The target is a tetrapod phospholipase A2, a member of an enzyme family that cleaves phospholipids.

Target sequence: MELEIFLMFFLCGCLNGDPGRSQARQKRGIFELPKAIECGTGRAAVLYLNYGCYCGLGGKGRPVDYTDWCCYKHDSCYGIAERCGCHPHFNSYKWKCVNRTVICEPTNDVCQNRACKCDKDLARCLQKAPYKVKHFWYPDSSCVA

The starting design is a 72-residue minibinder that meets it with two helices: DLEDLELLLEKMEKGEKEAAEFIKKYMESGTKDPKLKEKYDTKVERLTEIVAYLPKLKAEVAEARAEDAAKQ

A model of the two together, with the target as the first chain:
Amino acid sequence: MELEIFLMFFLCGCLNGDPGRSQARQKRGIFELPKAIECGTGRAAVLYLNYGCYCGLGGKGRPVDYTDWCCYKHDSCYGIAERCGCHPHFNSYKWKCVNRTVICEPTNDVCQNRACKCDKDLARCLQKAPYKVKHFWYPDSSCVA
Amino acid sequence: DLEDLELLLEKMEKGEKEAAEFIKKYMESGTKDPKLKEKYDTKVERLTEIVAYLPKLKAEVAEARAEDAAKQ
């Protein structure tokens, strides 16, 4: 019994950590991601709300460019955290913007650390990516597998 | 650059209209479907950010148009 529980946590990469807090009451704590994007890119976060096939809500199909690929990877990063019982969309974390770089301040909360890492990697990826206005507000029907 | 700004404005105005339409339909439907509620929350967030950004973008487009006209 204990070995089976340990194997499940090991397979997910979620070793014995804080059991996590209920996040039902924390839906309003999601402002870190937009600020992390602005830190890395210097662009208003609104420009990434519905870009390509993966920036914003996430979706389907082939990423339309490198910017969209960054968002695809971020969606995947959040997916891994969700499989381990985290809620990265709503997880607050401590961080600083230093010279357009997201610096995470790690804690004993695995879920906070994962959310910050996902957002840091996105901000860095987007910093290096060109922005194409033609892909802003991209039609969902154009996102085909 | 003016062409990109005008295209962005067109797309943001389209996004504003689409979000507002979805929100209206959702509110009129009275549905309690959790997936539609999540979509509604997303559209409200998107509309809010677009509305806050549009005045700045409209000013940038107007400035770029004036500069382009001065080159004629």

The site on the target combines helical residues V46, L47, V133 and K134 with loop residues R28, F31, A44, L49, G56, L57, F136 and W137. All structures and binding changes here are computed predictions, not measurements. Each round makes one substitution in the baseline, the best binder so far.

## Round 1: K11E

Binder K11, in helix 1, packs against target K134 and F136 and hydrogen-bonds to their backbone. Is binding preserved in the K11E variant?

No, predicted binding falls sharply, and the baseline stays. No reliable bound arrangement emerges, so there are no new contacts to read. Glutamate probably puts negative charge near backbone oxygens that suit lysine's amine.

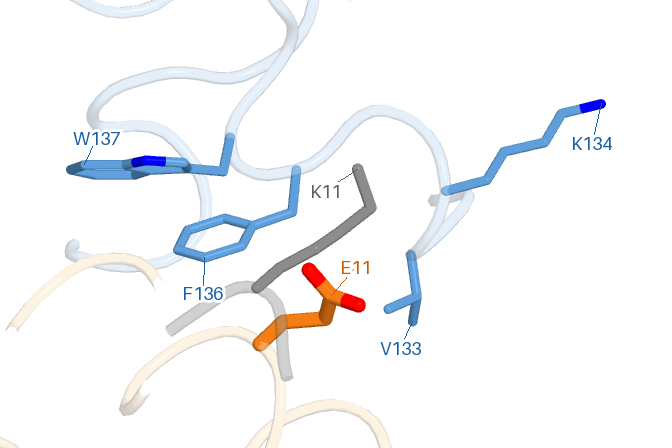
K11E near target V133, K134, F136 and W137, with the old side chain gray, the new one orange and target residues blue. Only one of the repeated predictions is pictured each time, with dashes for its possible hydrogen bonds; the text follows the consensus of the predictions, so the two can differ.

## Round 2: A19L

Binder A19, in helix 1, has no consistent contact with the target. Does A19L strengthen binding?

Yes, predicted binding strengthens, and A19L joins the baseline. Leucine reaches target W137, likely covering part of an aromatic ring that alanine is too short to touch.

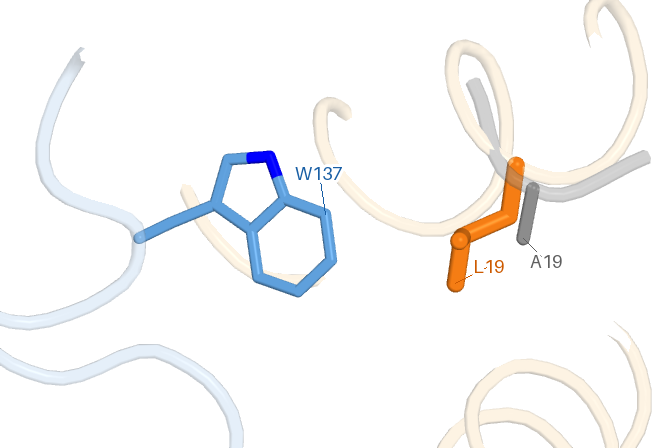
A19L beside target W137.

## Round 3: E49A

Binder E49, in helix 2, rests against target L49. Relative to the baseline, is the E49A variant a tighter or a looser binder?

Tighter, by prediction, so E49A is kept. Alanine packs against target V46 instead. The gain may come from removing a charged group from a nonpolar surface, where it is costly to shield from water.

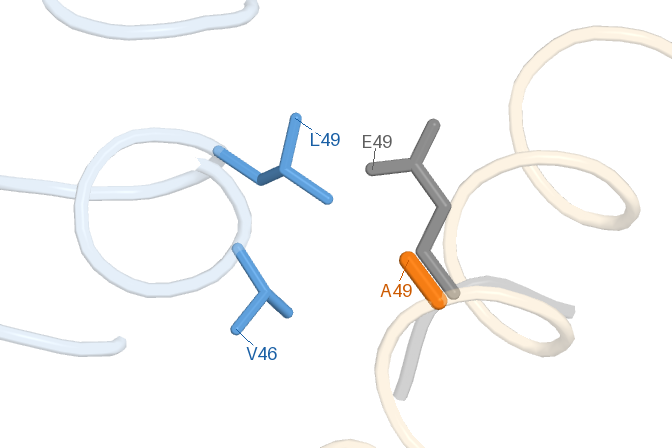
E49A with target V46 and L49.

## Round 4: L8A

Binder L8, in helix 1, nestles among target L47, V133 and F136. How would you characterise the effect of L8A?

Strongly unfavourable: predicted binding suffers greatly, and L8 stays. Alanine only grazes target V133 and F136, and binder K11 loses its hydrogen bond to target K134. Leucine appears to fill a hydrophobic hollow and steady its neighbours.

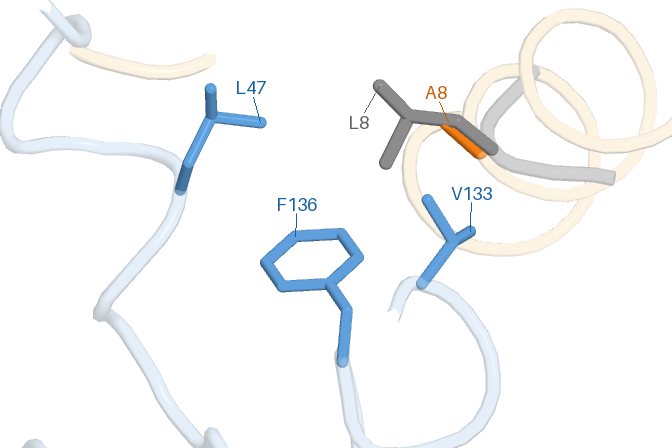
L8A among target L47, V133 and F136.

## Round 5: D68E

Binder D68, late in helix 2, makes no lasting target contact. Is binding better after D68E, or not?

Not better; predicted binding is about the same, and the baseline stands. Glutamate also stays clear of the target, so a longer acid probably changes little here.

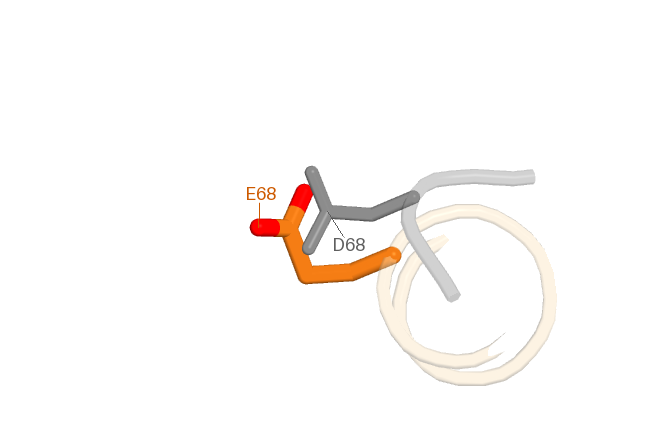
D68E, with no target residue close enough to draw.

## Round 6: K11L

Binder K11 lies against target K134 and F136, hydrogen-bonding to their backbone. True or false: K11L strengthens binding.

False; predicted binding is essentially unchanged, and K11 stays. Leucine cannot make those hydrogen bonds, but it packs against target V133 and F136, while binder L7 gains contact with target K134. Nonpolar packing seems to compensate, which suggests that glutamate's problem goes beyond lost hydrogen bonds.

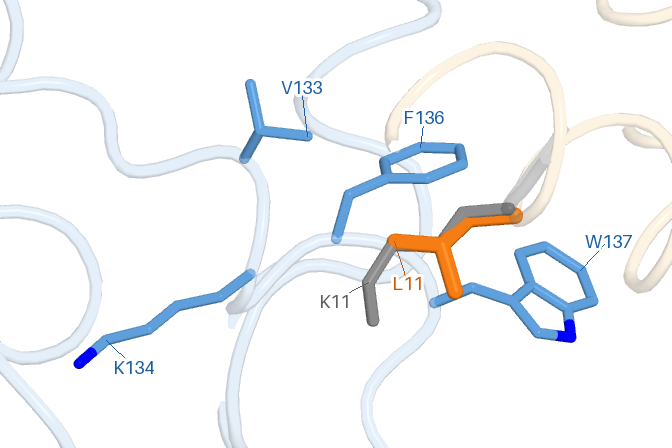
K11L near target V133, K134, F136 and W137.

## Round 7: E38D

Binder E38, in helix 2, has no regular partner on the target. Does binding survive E38D?

Yes, it is essentially preserved in the model, and the baseline is unchanged. Aspartate brushes target Q26, and binder D41 forms a salt bridge with target K27. Such peripheral charge pairs may add little because water competes for them.

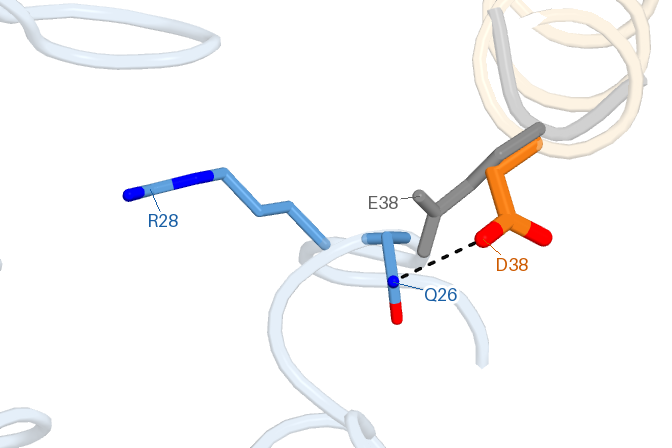
E38D near target Q26 and R28.

## Round 8: I50F

Binder I50, in helix 2, touches target W137. Does I50F strengthen binding?

No, predicted binding stays about the same, so I50 remains. Phenylalanine spreads across target V46, L49, F136 and W137, and binder E18 gains packing against W137. The contacts do not explain why this wider coverage brings no benefit.

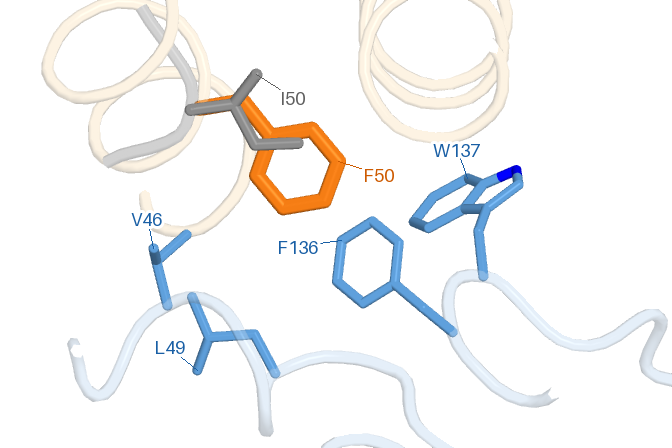
I50F among target V46, L49, F136 and W137.

## Round 9: E45Y

Binder E45, in helix 2, only skims target G29. Is the E45Y variant tighter or looser than the baseline?

Neither; predicted affinity roughly matches, and E45 stays. Tyrosine lies against target I30 and L49, perhaps too near the rim of the interface to bury much surface.

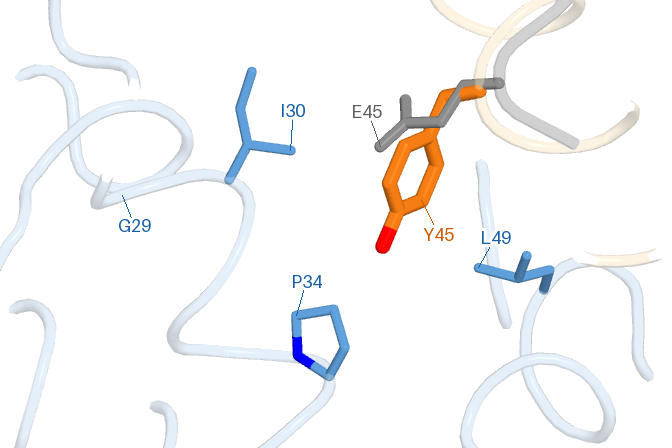
E45Y near target G29, I30, P34 and L49.

## Round 10: T48S

Binder T48, in helix 2, does not consistently touch the target. What is the effect of T48S?

Neutral: modelled binding is practically unaltered, and the baseline holds. Serine makes no steady contact either, so the missing methyl group probably matters little.

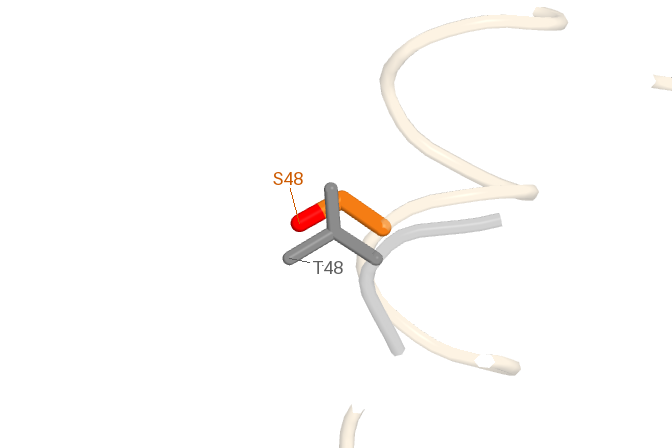
T48S, with no target residue near enough to show.

## Round 11: T42W

Binder T42, in helix 2, lightly brushes target L57. Is binding better after T42W?

Not better; it is predicted to be about equal, and T42 stays. Tryptophan packs against target L57, but binder R46 loses contact with target G56. The gain and loss may cancel.

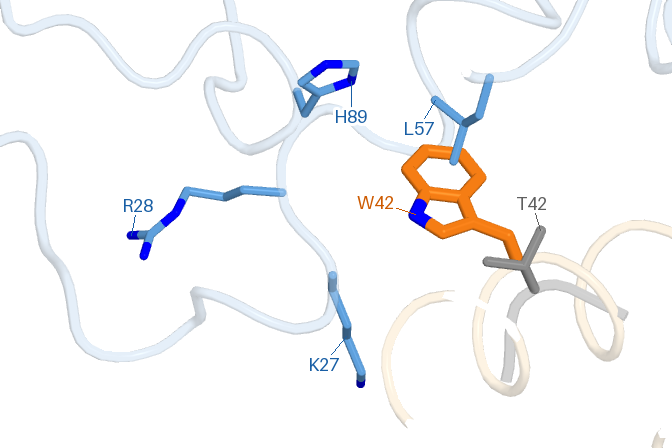
T42W near target K27, R28, L57 and H89.

## Round 12: L8E

Binder L8 sits against target L47, V133 and F136. True or false: L8E strengthens binding.

False; predicted binding is far weaker, and leucine stays. Glutamate keeps only target L47. Binder D4 loses target V133, and a new contact between binder K14 and target W137 does not make up the deficit. Together with L8A, this suggests that the hollow needs both bulk and nonpolar character.

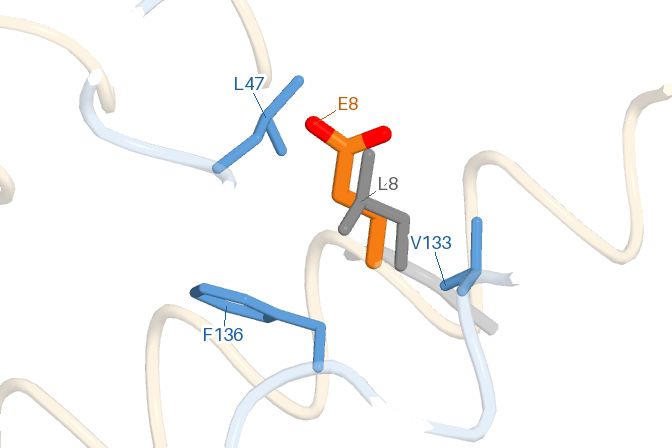
L8E among target L47, V133 and F136.

## Round 13: K11P

From within helix 1, binder K11 packs against and hydrogen-bonds with target K134 and F136. Is binding preserved with K11P?

No, it is greatly reduced in the prediction, and the baseline stays. Proline touches only target F136, and binder M12 loses target V46. Since leucine is tolerated without the hydrogen bonds, the likelier causes are proline's short reach and its tendency to distort helices.

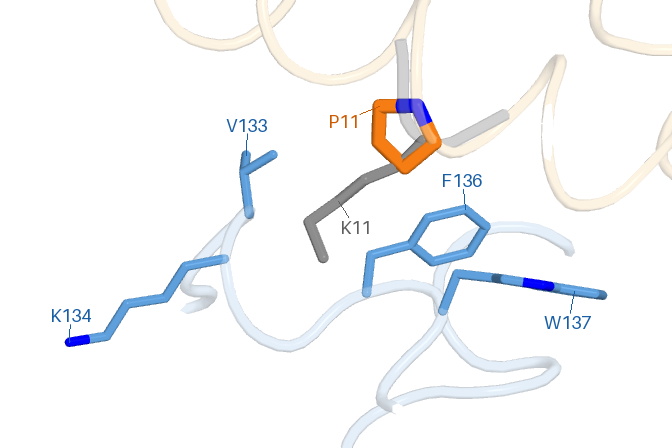
K11P near target V133, K134, F136 and W137.

## Round 14: L19A

Binder L19 leans on target W137. Does L19A strengthen binding?

No, predicted binding gets much weaker, so L19 stays. Alanine loses the contact, and binder R46 trades target G56 and L57 for N50 and W137. This reversal of round 2 supports the idea that leucine helps seat the binder against the tryptophan.

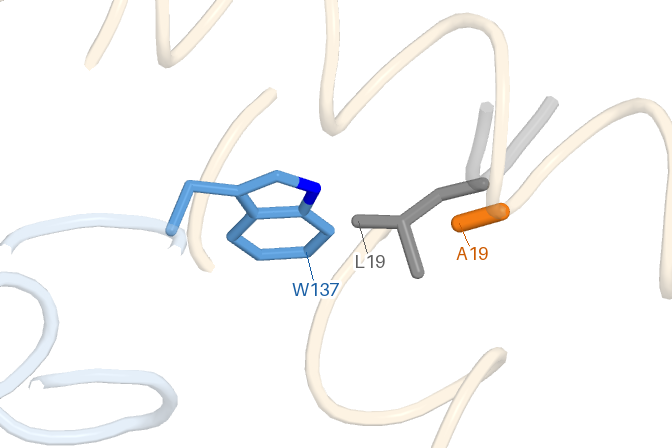
L19A beside target W137.

## Round 15: G15I

Binder G15, in helix 1, just grazes target W137. Is the G15I variant a tighter or a looser binder?

Looser, by prediction, and glycine stays. Isoleucine packs against target F136 and W137, but binder E18 and L19 lose their hydrogen bond and packing, respectively, with W137. Binder K11 also shifts, losing packing on target K134 and gaining a hydrogen bond to the backbone of target V133. Glycine probably leaves room for the tryptophan to meet its partners.

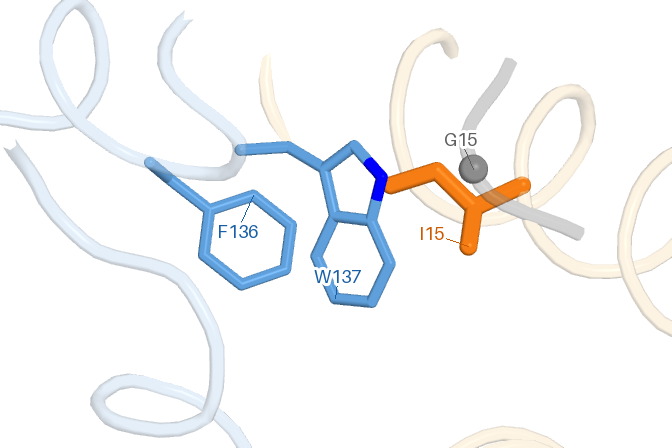
G15I against target F136 and W137.

## Round 16: L7F

Binder L7, in helix 1, contacts target V133. How would you characterise the effect of L7F?

Strongly unfavourable: modelled binding drops steeply, and L7 stays. Phenylalanine touches target V133 and K134, while binder K11 loses its backbone hydrogen bonds and its packing on K134, gaining target W137 instead. The ring may crowd this stretch and displace the lysine with nothing adequate in return.

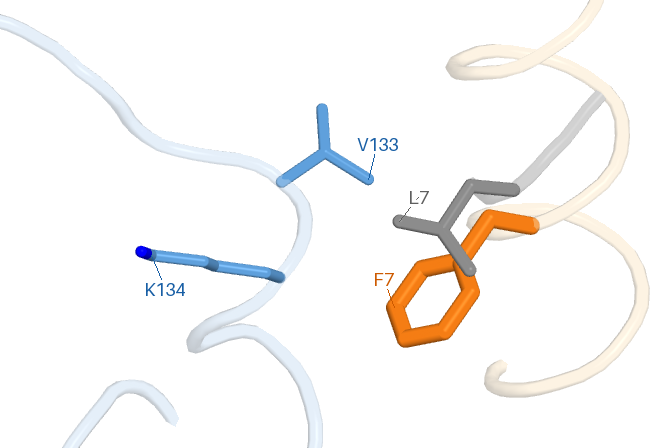
L7F against target V133 and K134.

## Round 17: D4F

Binder D4, near the start of helix 1, rests on target V133. Is binding better after D4F, or not?

Not better. It is predicted to be worse, and D4 stays. Phenylalanine packs against target Y131 and V133, so the contacts alone do not explain the loss. Aspartate may help stabilise the beginning of the helix, as acidic residues often do.

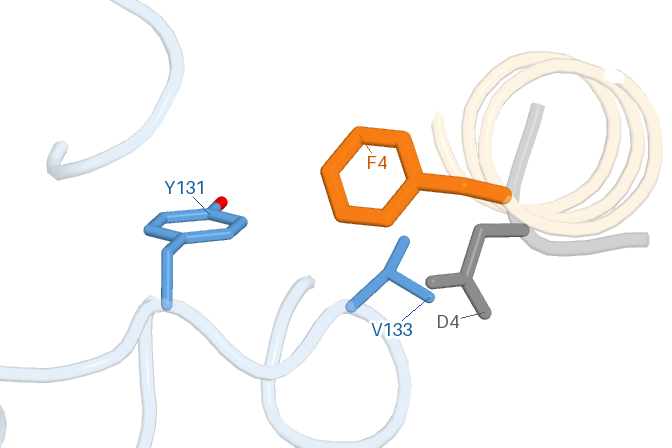
D4F near target Y131 and V133.

## Round 18: R46Y

Binder R46, in helix 2, lies along target L49, G56 and L57 and hydrogen-bonds to the backbone of L49. True or false: R46Y strengthens binding.

True, predicted binding improves, and R46Y enters the baseline. Tyrosine keeps the same packing partners but hydrogen-bonds to the backbone of target L57 instead, which binder T42 now also packs against. A rigid, uncharged ring with a hydroxyl tip probably suits this leucine-lined surface better than flexible, charged arginine.

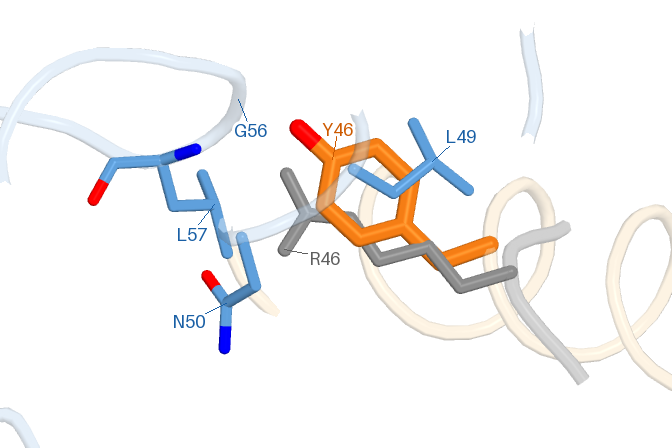
R46Y with target L49, N50, G56 and L57.

## The resulting design

The best design carries A19L, E49A and R46Y. It is predicted to bind far better than the start, with a confidently modelled interface.

Final sequence: DLEDLELLLEKMEKGEKELAEFIKKYMESGTKDPKLKEKYDTKVEYLTAIVAYLPKLKAEVAEARAEDAAKQ

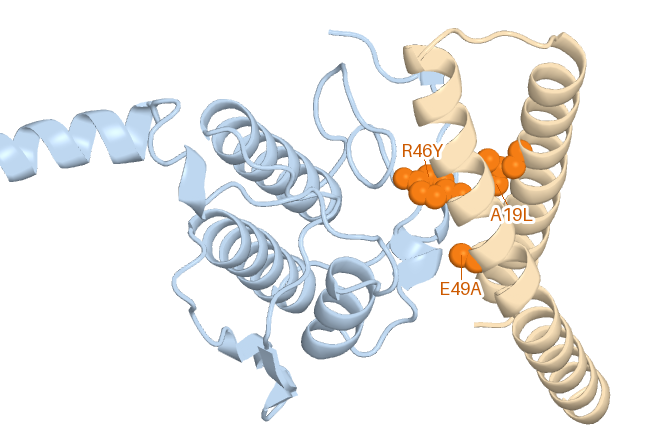
The whole final complex, with the target pale blue, the binder pale orange and side chains that differ from the start as orange spheres.

## What this target wants

On binder helix 1, the predictions favor leucine at position 8, against target L47, V133 and F136, and at position 19, against target W137. Position 11 accepts lysine for backbone hydrogen bonds or leucine for packing. Glycine at 15 appears to leave W137 the room it needs.

On binder helix 2, they favor tyrosine at 46, along target L49, G56 and L57, and small, uncharged alanine at 49, facing target V46. Binder M12, E18 and Y53 also line the modelled interface, but their importance is untested.

The predictions argue against alanine at binder positions 8 and 19, glutamate at 8 and 11, proline at 11, isoleucine at 15 and phenylalanine at 4 or 7. Aromatics at 42, 45 and 50 add contacts without improving predicted binding, and conservative changes at 38, 48 and 68 make little difference. Extra bulk seems to help only where it complements the target without displacing existing partners.